The binder covered a patch of a DUF2218 domain-containing protein from Microbacteriaceae made up of several strands, neighboring loops and part of a helix, where hydrophobic side chains lay among charged ones. The binder was a nanobody, numbered here sequentially along its chain, as is the target. All structures and outcomes were computed, and none was checked by experiment.

Target sequence: MLALTATVRPTDSSLPLVLLRERLHRFEHVPVAPNRTMVLIQGVGRVLVRDEVTTLRLDAVARYEDMLDTIRAVITKEVAGSVLPESRDGLTLTWERPHTVPVELR

Starting design: QVQLVESGGGLVRTGGSLRLSCAASGSIFADNPVKWYRQAPGLQREWIATIGVFGRTKYASSVEGRFTGSRENEETVYLYLNNLEPEDTAVYYCEVYDAYRKKNYWGQGTQVTVSS

Co-folded model of the target and the binder:
């Protein structure tokens, strides 16, 4: 099991984070706790979406590195799609390799 | 490279029950749904159940209410066959379509025979 963590922060208002959450819910998903949703990218991997006060944290797992790269590309596309044209409101996206994987993904 | 193996078939009387298993040689069930099919002699293979990654199940009308699918973990799923009838006699197969690699994986099948 390979893992990658994304942190998504708004540059201004939280509207793009709301839009991102809605876009991620277009994938098959189930709630697993308050403010925690498991999202399926079928055949590729799973993403735990943690809704924090000022950020959205995405913990992704996959069987292989190329699948994890695919998850990165999917999330990058959804983040870009959550920003309205000509709006000052944007998102920043950063990635890291986590030390541990949340229990919901094990 | 992925292998699926069905087991749990056998001879059972009308009204009886069996539990079929589908085992994978990897964690492919972690991110792919599993489908069950059956093929009676001289007939086309027919879909009977789908077990989703998050546990949702769907069934063909011919088996709904009698068959129940479940997943044990990322490598094993079950199909519980209840109130079996002679018409359920078939070879039962599990299948995964890996959308990432665009490839179907099938097990070898397990025979279920329902006697009067």
């Amino acid at each position: 099991m390979l893992a990658l963590t994304a942190t998504v922060r708004p540059t201004d208002s939280s509207l793009p984070l709301v839009l991102l959450r809605e876009r991620l819910h277009r994938f098959e998903h189930v709630p697993v706790a308050p403010n925690r949703t498991m999202v399926l990218i079928q055949g590729v991997g799973r993403v735990l979406v943690r809704d924090e006060v000022t950020t959205l944290r995405l913990d992704a797992v996959a069987r292989y590195e190329d699948m994890l790269d695919t998850i990165r590309a999917v999330i990058t596309k959804e983040v870009a799609g959550s920003v309205l044209p000509e709006s000052r409101d944007g998102l920043t996206l950063t990635w890291e390799r986590p030390h541990t994987v949340p229990v919901e993904l094990r | 490279q992925v292998q699926l193996v069905e087991s749990g078939g056998g001879l059972v009387r009308t009204g009886g029950s069996l539990r079929l298993s589908c085992a994978a040689s990897g964690s492919i069930f972690a991110d792919n749904p599993v489908k069950w099919y059956r093929q009676a002699p001289g007939l086309q293979r027919e879909w009977i159940a789908t077990i989703g990654v998050f546990g949702r199940t769907k069934y063909a009308s011919s088996v709904e209410g009698r068959f129940t699918g479940s997943r044990e973990n990322e490598e094993t799923v079950y199909l519980y066959l209840n109130n079996l009838e002679p018409e359920d006699t078939a070879v039962y197969y599990c299948e995964v379509y890996d959308a990432y690699r665009k490839k179907n994986y099938w097990g070898q099948g397990t025979q279920v025979t329902v006697s009067s």

At the start, D31 in CDR1 lay against target G43, V44 and G45 and formed a salt bridge with R63. In CDR2, V53 and F54 rested on the strands around target L40. Y100 in CDR3 reached helical D66 and M67 of the target, and framework E74 paired with target R46.

The first trial, A30F in CDR1, was predicted to be strongly beneficial. Alanine had only grazed target R46, whereas phenylalanine packed against M1, G45, R46 and V61, with a backbone hydrogen bond to R46. The ring probably buried nonpolar surface that a methyl group could not reach. This became the best design so far.

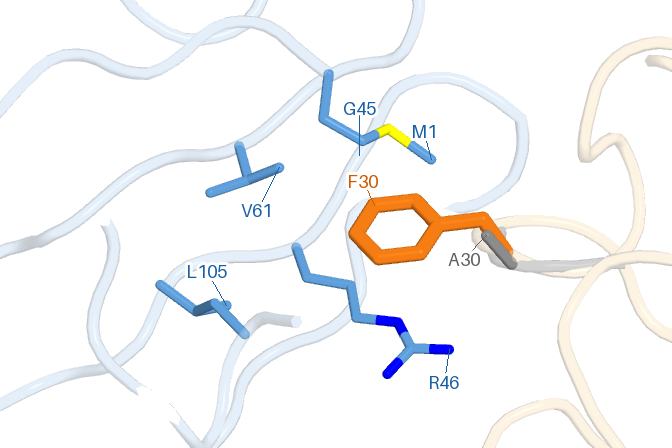
A30F, with the old side chain in gray, the new one in orange, and target M1, G45, R46, V61 and L105 in blue. Only one of the repeated predictions is pictured each time, with dashes for its possible hydrogen bonds; only those that persist from model to model count as bonds in the text.

I28T+D31K+V53L+F54Y was computed to be highly unfavorable, and no reliable pose emerged. Lysine put a positive charge where D31 had paired with target R63, and tyrosine added a hydroxyl to a ring resting on largely hydrophobic strands. Either could have interfered, but neither was separated from the other edits.

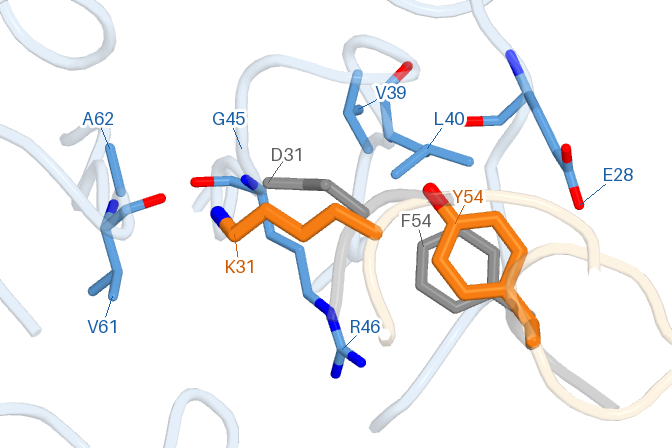
F54Y and D31K laid onto the earlier pose, near target E28, V39, L40, G45 and R46.

F29L in CDR1 was expected to reduce affinity sharply. F29 had hardly met target R46, and leucine made no lasting contact. New polar interactions appeared elsewhere, but the neighboring F30 lost its packing on target M1, G45 and V61, suggesting that in this background F29 helped to position the loop.

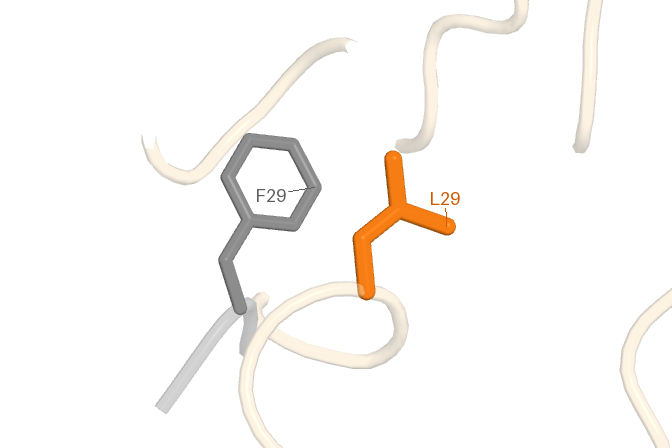
F29L, with no target residue near enough to be drawn.

The prediction for F30L+F54M+Y100F+R101Q was strongly deleterious. L30 still occupied much the same site, but M54 lost target V39, F100 lacked the hydroxyl that had bonded to target D66, and Q101 had no steady contact. Several modest losses may have added up, though their shares were unknown.

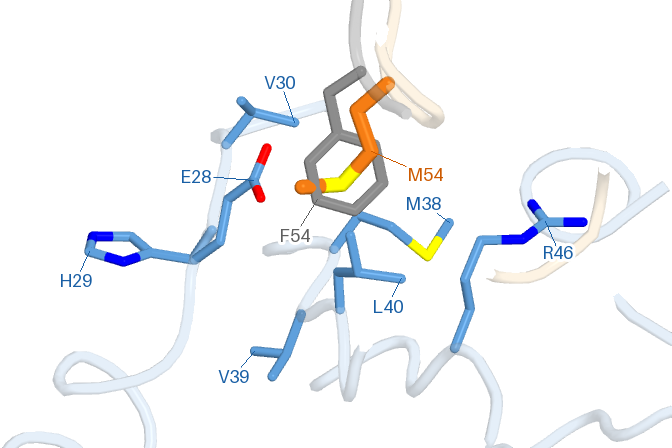
F54M beside target E28, H29, V30, M38, V39, L40 and R46.

S27N in CDR1 was predicted to be neutral. Asparagine lay against target R63 as serine had, one small polar residue replacing another. A salt bridge also appeared between binder D98 and R63, without a net gain, and the edit was not kept.

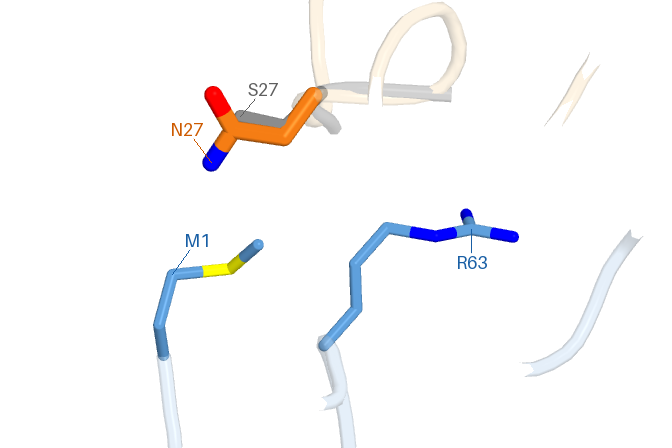
S27N next to target M1 and R63.

A large drop in affinity was expected from F54G. The CDR2 ring had spanned target E28, H29, V30, M38, V39 and L40, and without it the binder had no dependable pose. Glycine presumably left this broad surface uncovered and may also have loosened the loop.

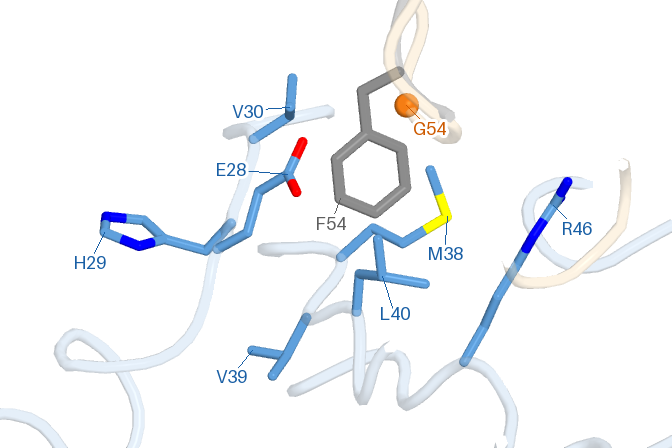
F54G over target E28, H29, V30, M38, V39, L40 and R46.

S27D+F29L+N32L+R101Y was computed to be favorable and became the best design so far. In CDR1, D27 touched target M1 as well as R63, and L32 packed on G43, which asparagine had only brushed. In CDR3, R101 had scarcely reached the target, but Y101 packed on Y64 and M67 and hydrogen-bonded to D66. Binder Y100 exchanged its bond to target D66 for one to T70, F54 reached target R46, and D98 paired with target R63. Fuller coverage of the helix was a plausible cause, although no edit could be credited alone. F29L, costly by itself in the prediction, was carried forward in this company.

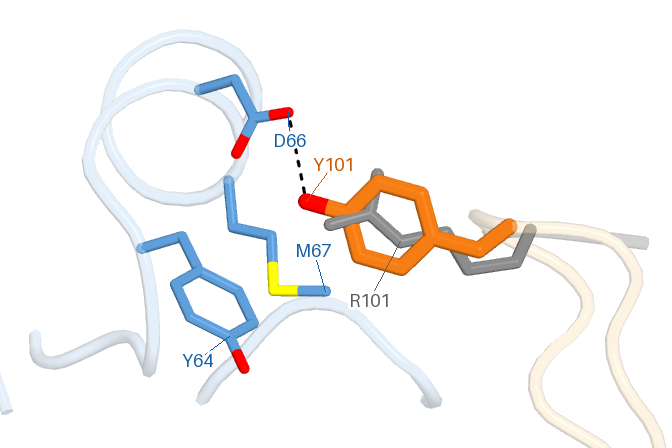
R101Y against target Y64, D66 and M67.

L32Y was predicted to be markedly deleterious. Leucine had fitted against target G43, whereas the tyrosine variant could not be placed with confidence. The space beside this loop may have been too tight for a rigid ring.

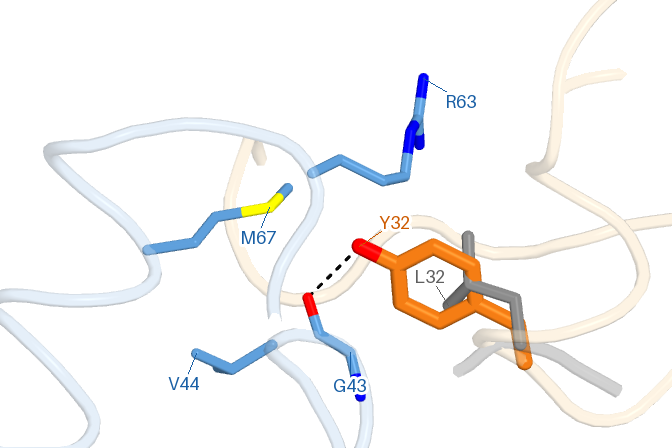
L32Y near target G43, V44, R63 and M67.

L32W was likewise expected to reduce affinity greatly. The leucine contact with target G43 again gave way to an uncertain pose, consistent with limited room for aromatic bulk at this position.

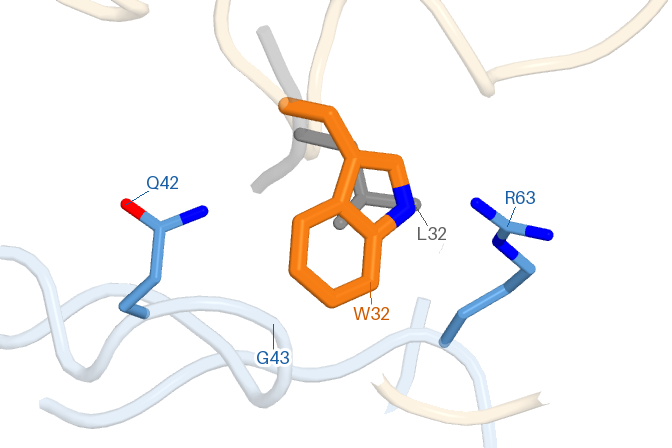
L32W near target Q42, G43 and R63.

The next trial, D31G, was computed to be very unfavorable. Aspartate had combined a backbone hydrogen bond to target G43, packing along G43 to G45 and a salt bridge with R63. Glycine yielded no trustworthy pose, probably because it removed the charge and made the backbone more flexible.

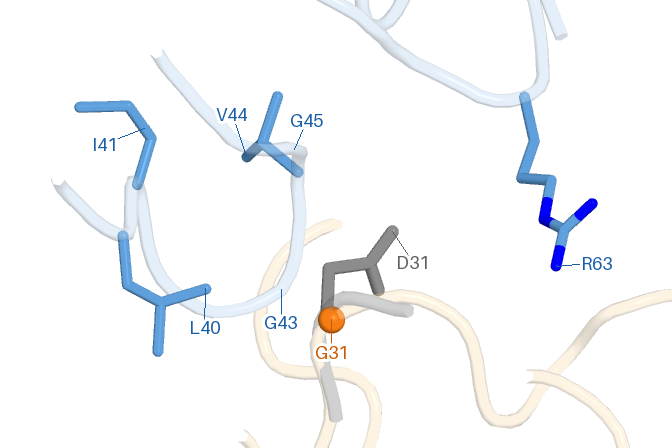
D31G among target L40, I41, G43, V44, G45 and R63.

For P33S, at the end of CDR1, the predicted effect was strongly deleterious. Proline had packed on target Q42, which serine only skimmed. So small a contact hardly explained the size of the effect, and the rigidity of proline may also have mattered.

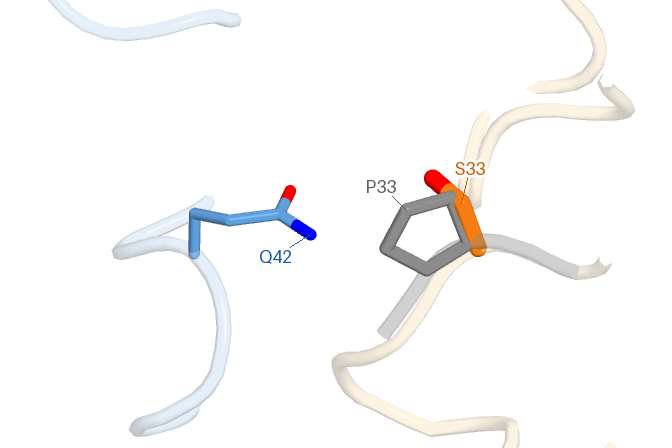
P33S beside target Q42.

D98S in CDR3 was expected to reduce affinity substantially. Serine gave up the salt bridge with target R63 and only brushed Q42 and G43. Binder D27 paired with R63 instead, but D27 and I28 lost their packing there, and D31 gained contacts with target L40 and R46. D98 therefore seemed to help hold the arrangement around R63 in this design.

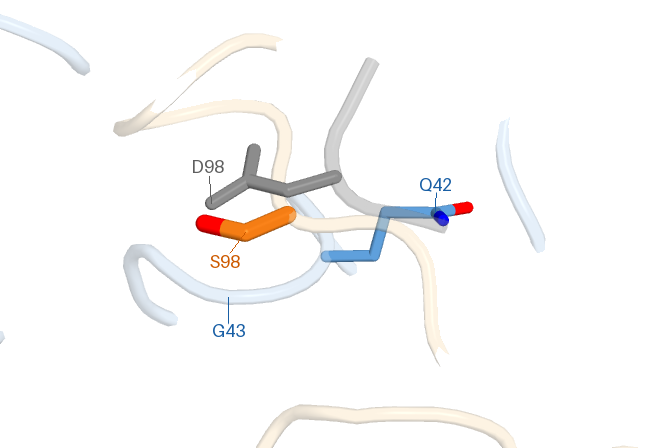
D98S, with the old binder laid onto the new pose, near target Q42 and G43.

A99N, also in CDR3, was expected to enhance affinity. Alanine had made no lasting contact, whereas asparagine hydrogen-bonded to the backbone of target Q42, and binder Y100 gained packing on target T70. The short amide apparently suited an available backbone group on the loop. The variant became the best design so far.

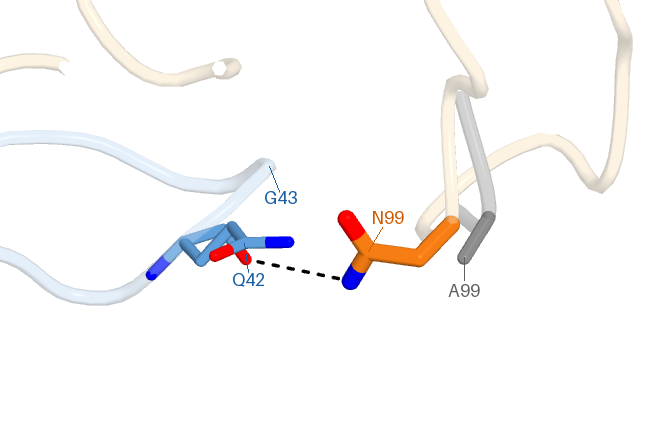
A99N next to target Q42 and G43.

V53E in CDR2 was computed to be strongly unfavorable. Glutamate still touched target L40, but placed a charge against a hydrophobic side chain. Although binder R56 gained a salt bridge with target E28, CDR1 lost the contacts of I28 with target R63 and of F30 with G45, along with the D31 backbone bond to G43. The mismatch seemed to disturb the interface well beyond the edited site.

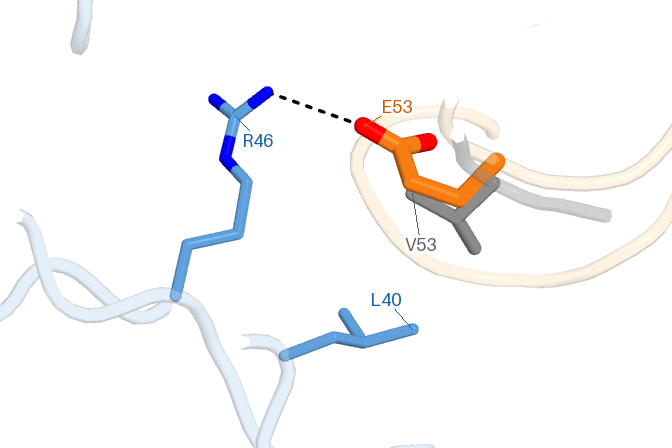
V53E beside target L40 and R46.

G26A+D31P+L32R+Y100H was predicted to be severely deleterious. The binder took a different pose, with P31 against target S13 and S14, R32 paired with D12, and H100 on R88, while A26 made no steady contact. Losing the D31 salt bridge and the Y100 helix contacts together probably unseated it, so the new contacts said little about the original site.

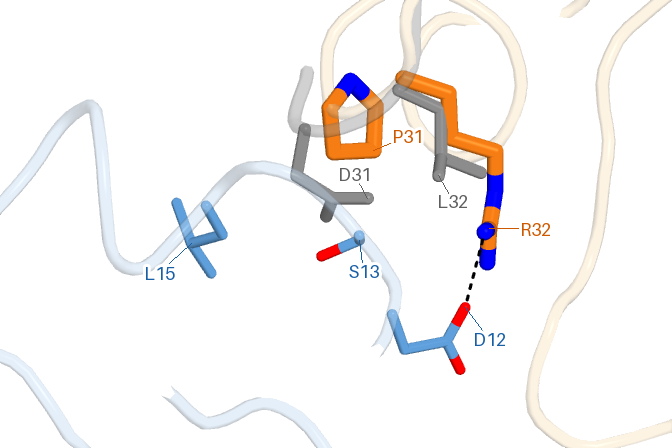
D31P and L32R, with the old binder laid onto the new pose, near target D12, S13 and L15.

D27S+F30A+N99V+Y100F was expected to reduce affinity by a wide margin. S27 lost target M1, A30 gave up the site around G45 and V61, and V99 lost the hydrogen bond to Q42. F100 still packed on the helix but no longer bonded to T70 or the D66 backbone. The reversal of A30F probably contributed, given its earlier effect, but was not isolated here.

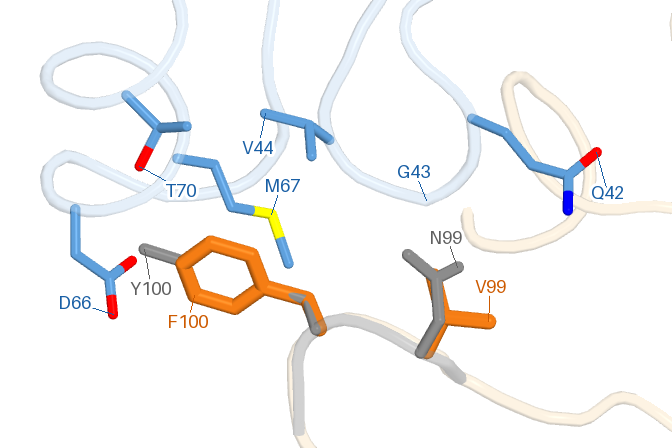
Y100F and N99V near target Q42, G43, V44, D66, M67 and T70.

The best design overall carried S27D+F29L+A30F+N32L+A99N+R101Y. It had a confidently modelled interface and was computed to be far more favorable than the start, although framework R71 lay close to the like charge of target R46.

Final design: QVQLVESGGGLVRTGGSLRLSCAASGDILFDLPVKWYRQAPGLQREWIATIGVFGRTKYASSVEGRFTGSRENEETVYLYLNNLEPEDTAVYYCEVYDNYYKKNYWGQGTQVTVSS

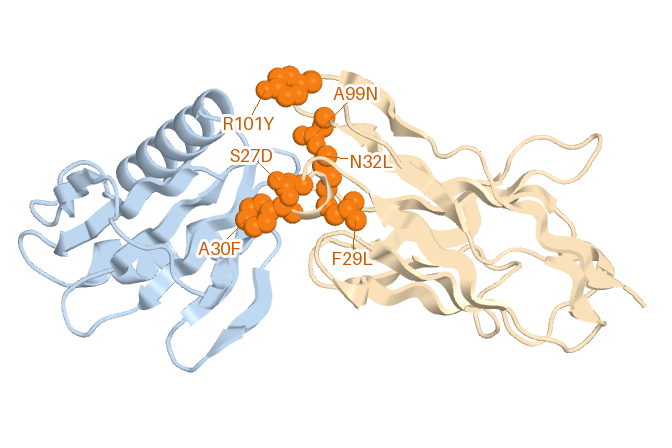
The final complex, with the target in pale blue, the binder in pale orange and the side chains that differ from the start as orange spheres.

Taken together, the predictions favored phenylalanine at binder positions 30 and 54, covering the target surfaces around V61 and L40, with a small hydrophobic residue at 53. They favored aspartates at 31 and 98 to meet target R63, and leucine at 32, proline at 33 and asparagine at 99 along the Q42 and G43 loop. Tyrosines at 100 and 101 offered both packing and hydrogen bonds to the target helix, though that evidence came from combined edits. The changes to avoid were glycine at 31 or 54, aromatic bulk at 32, serine at 33 or 98, a negative charge at 53, and leucine at 29 without accompanying edits.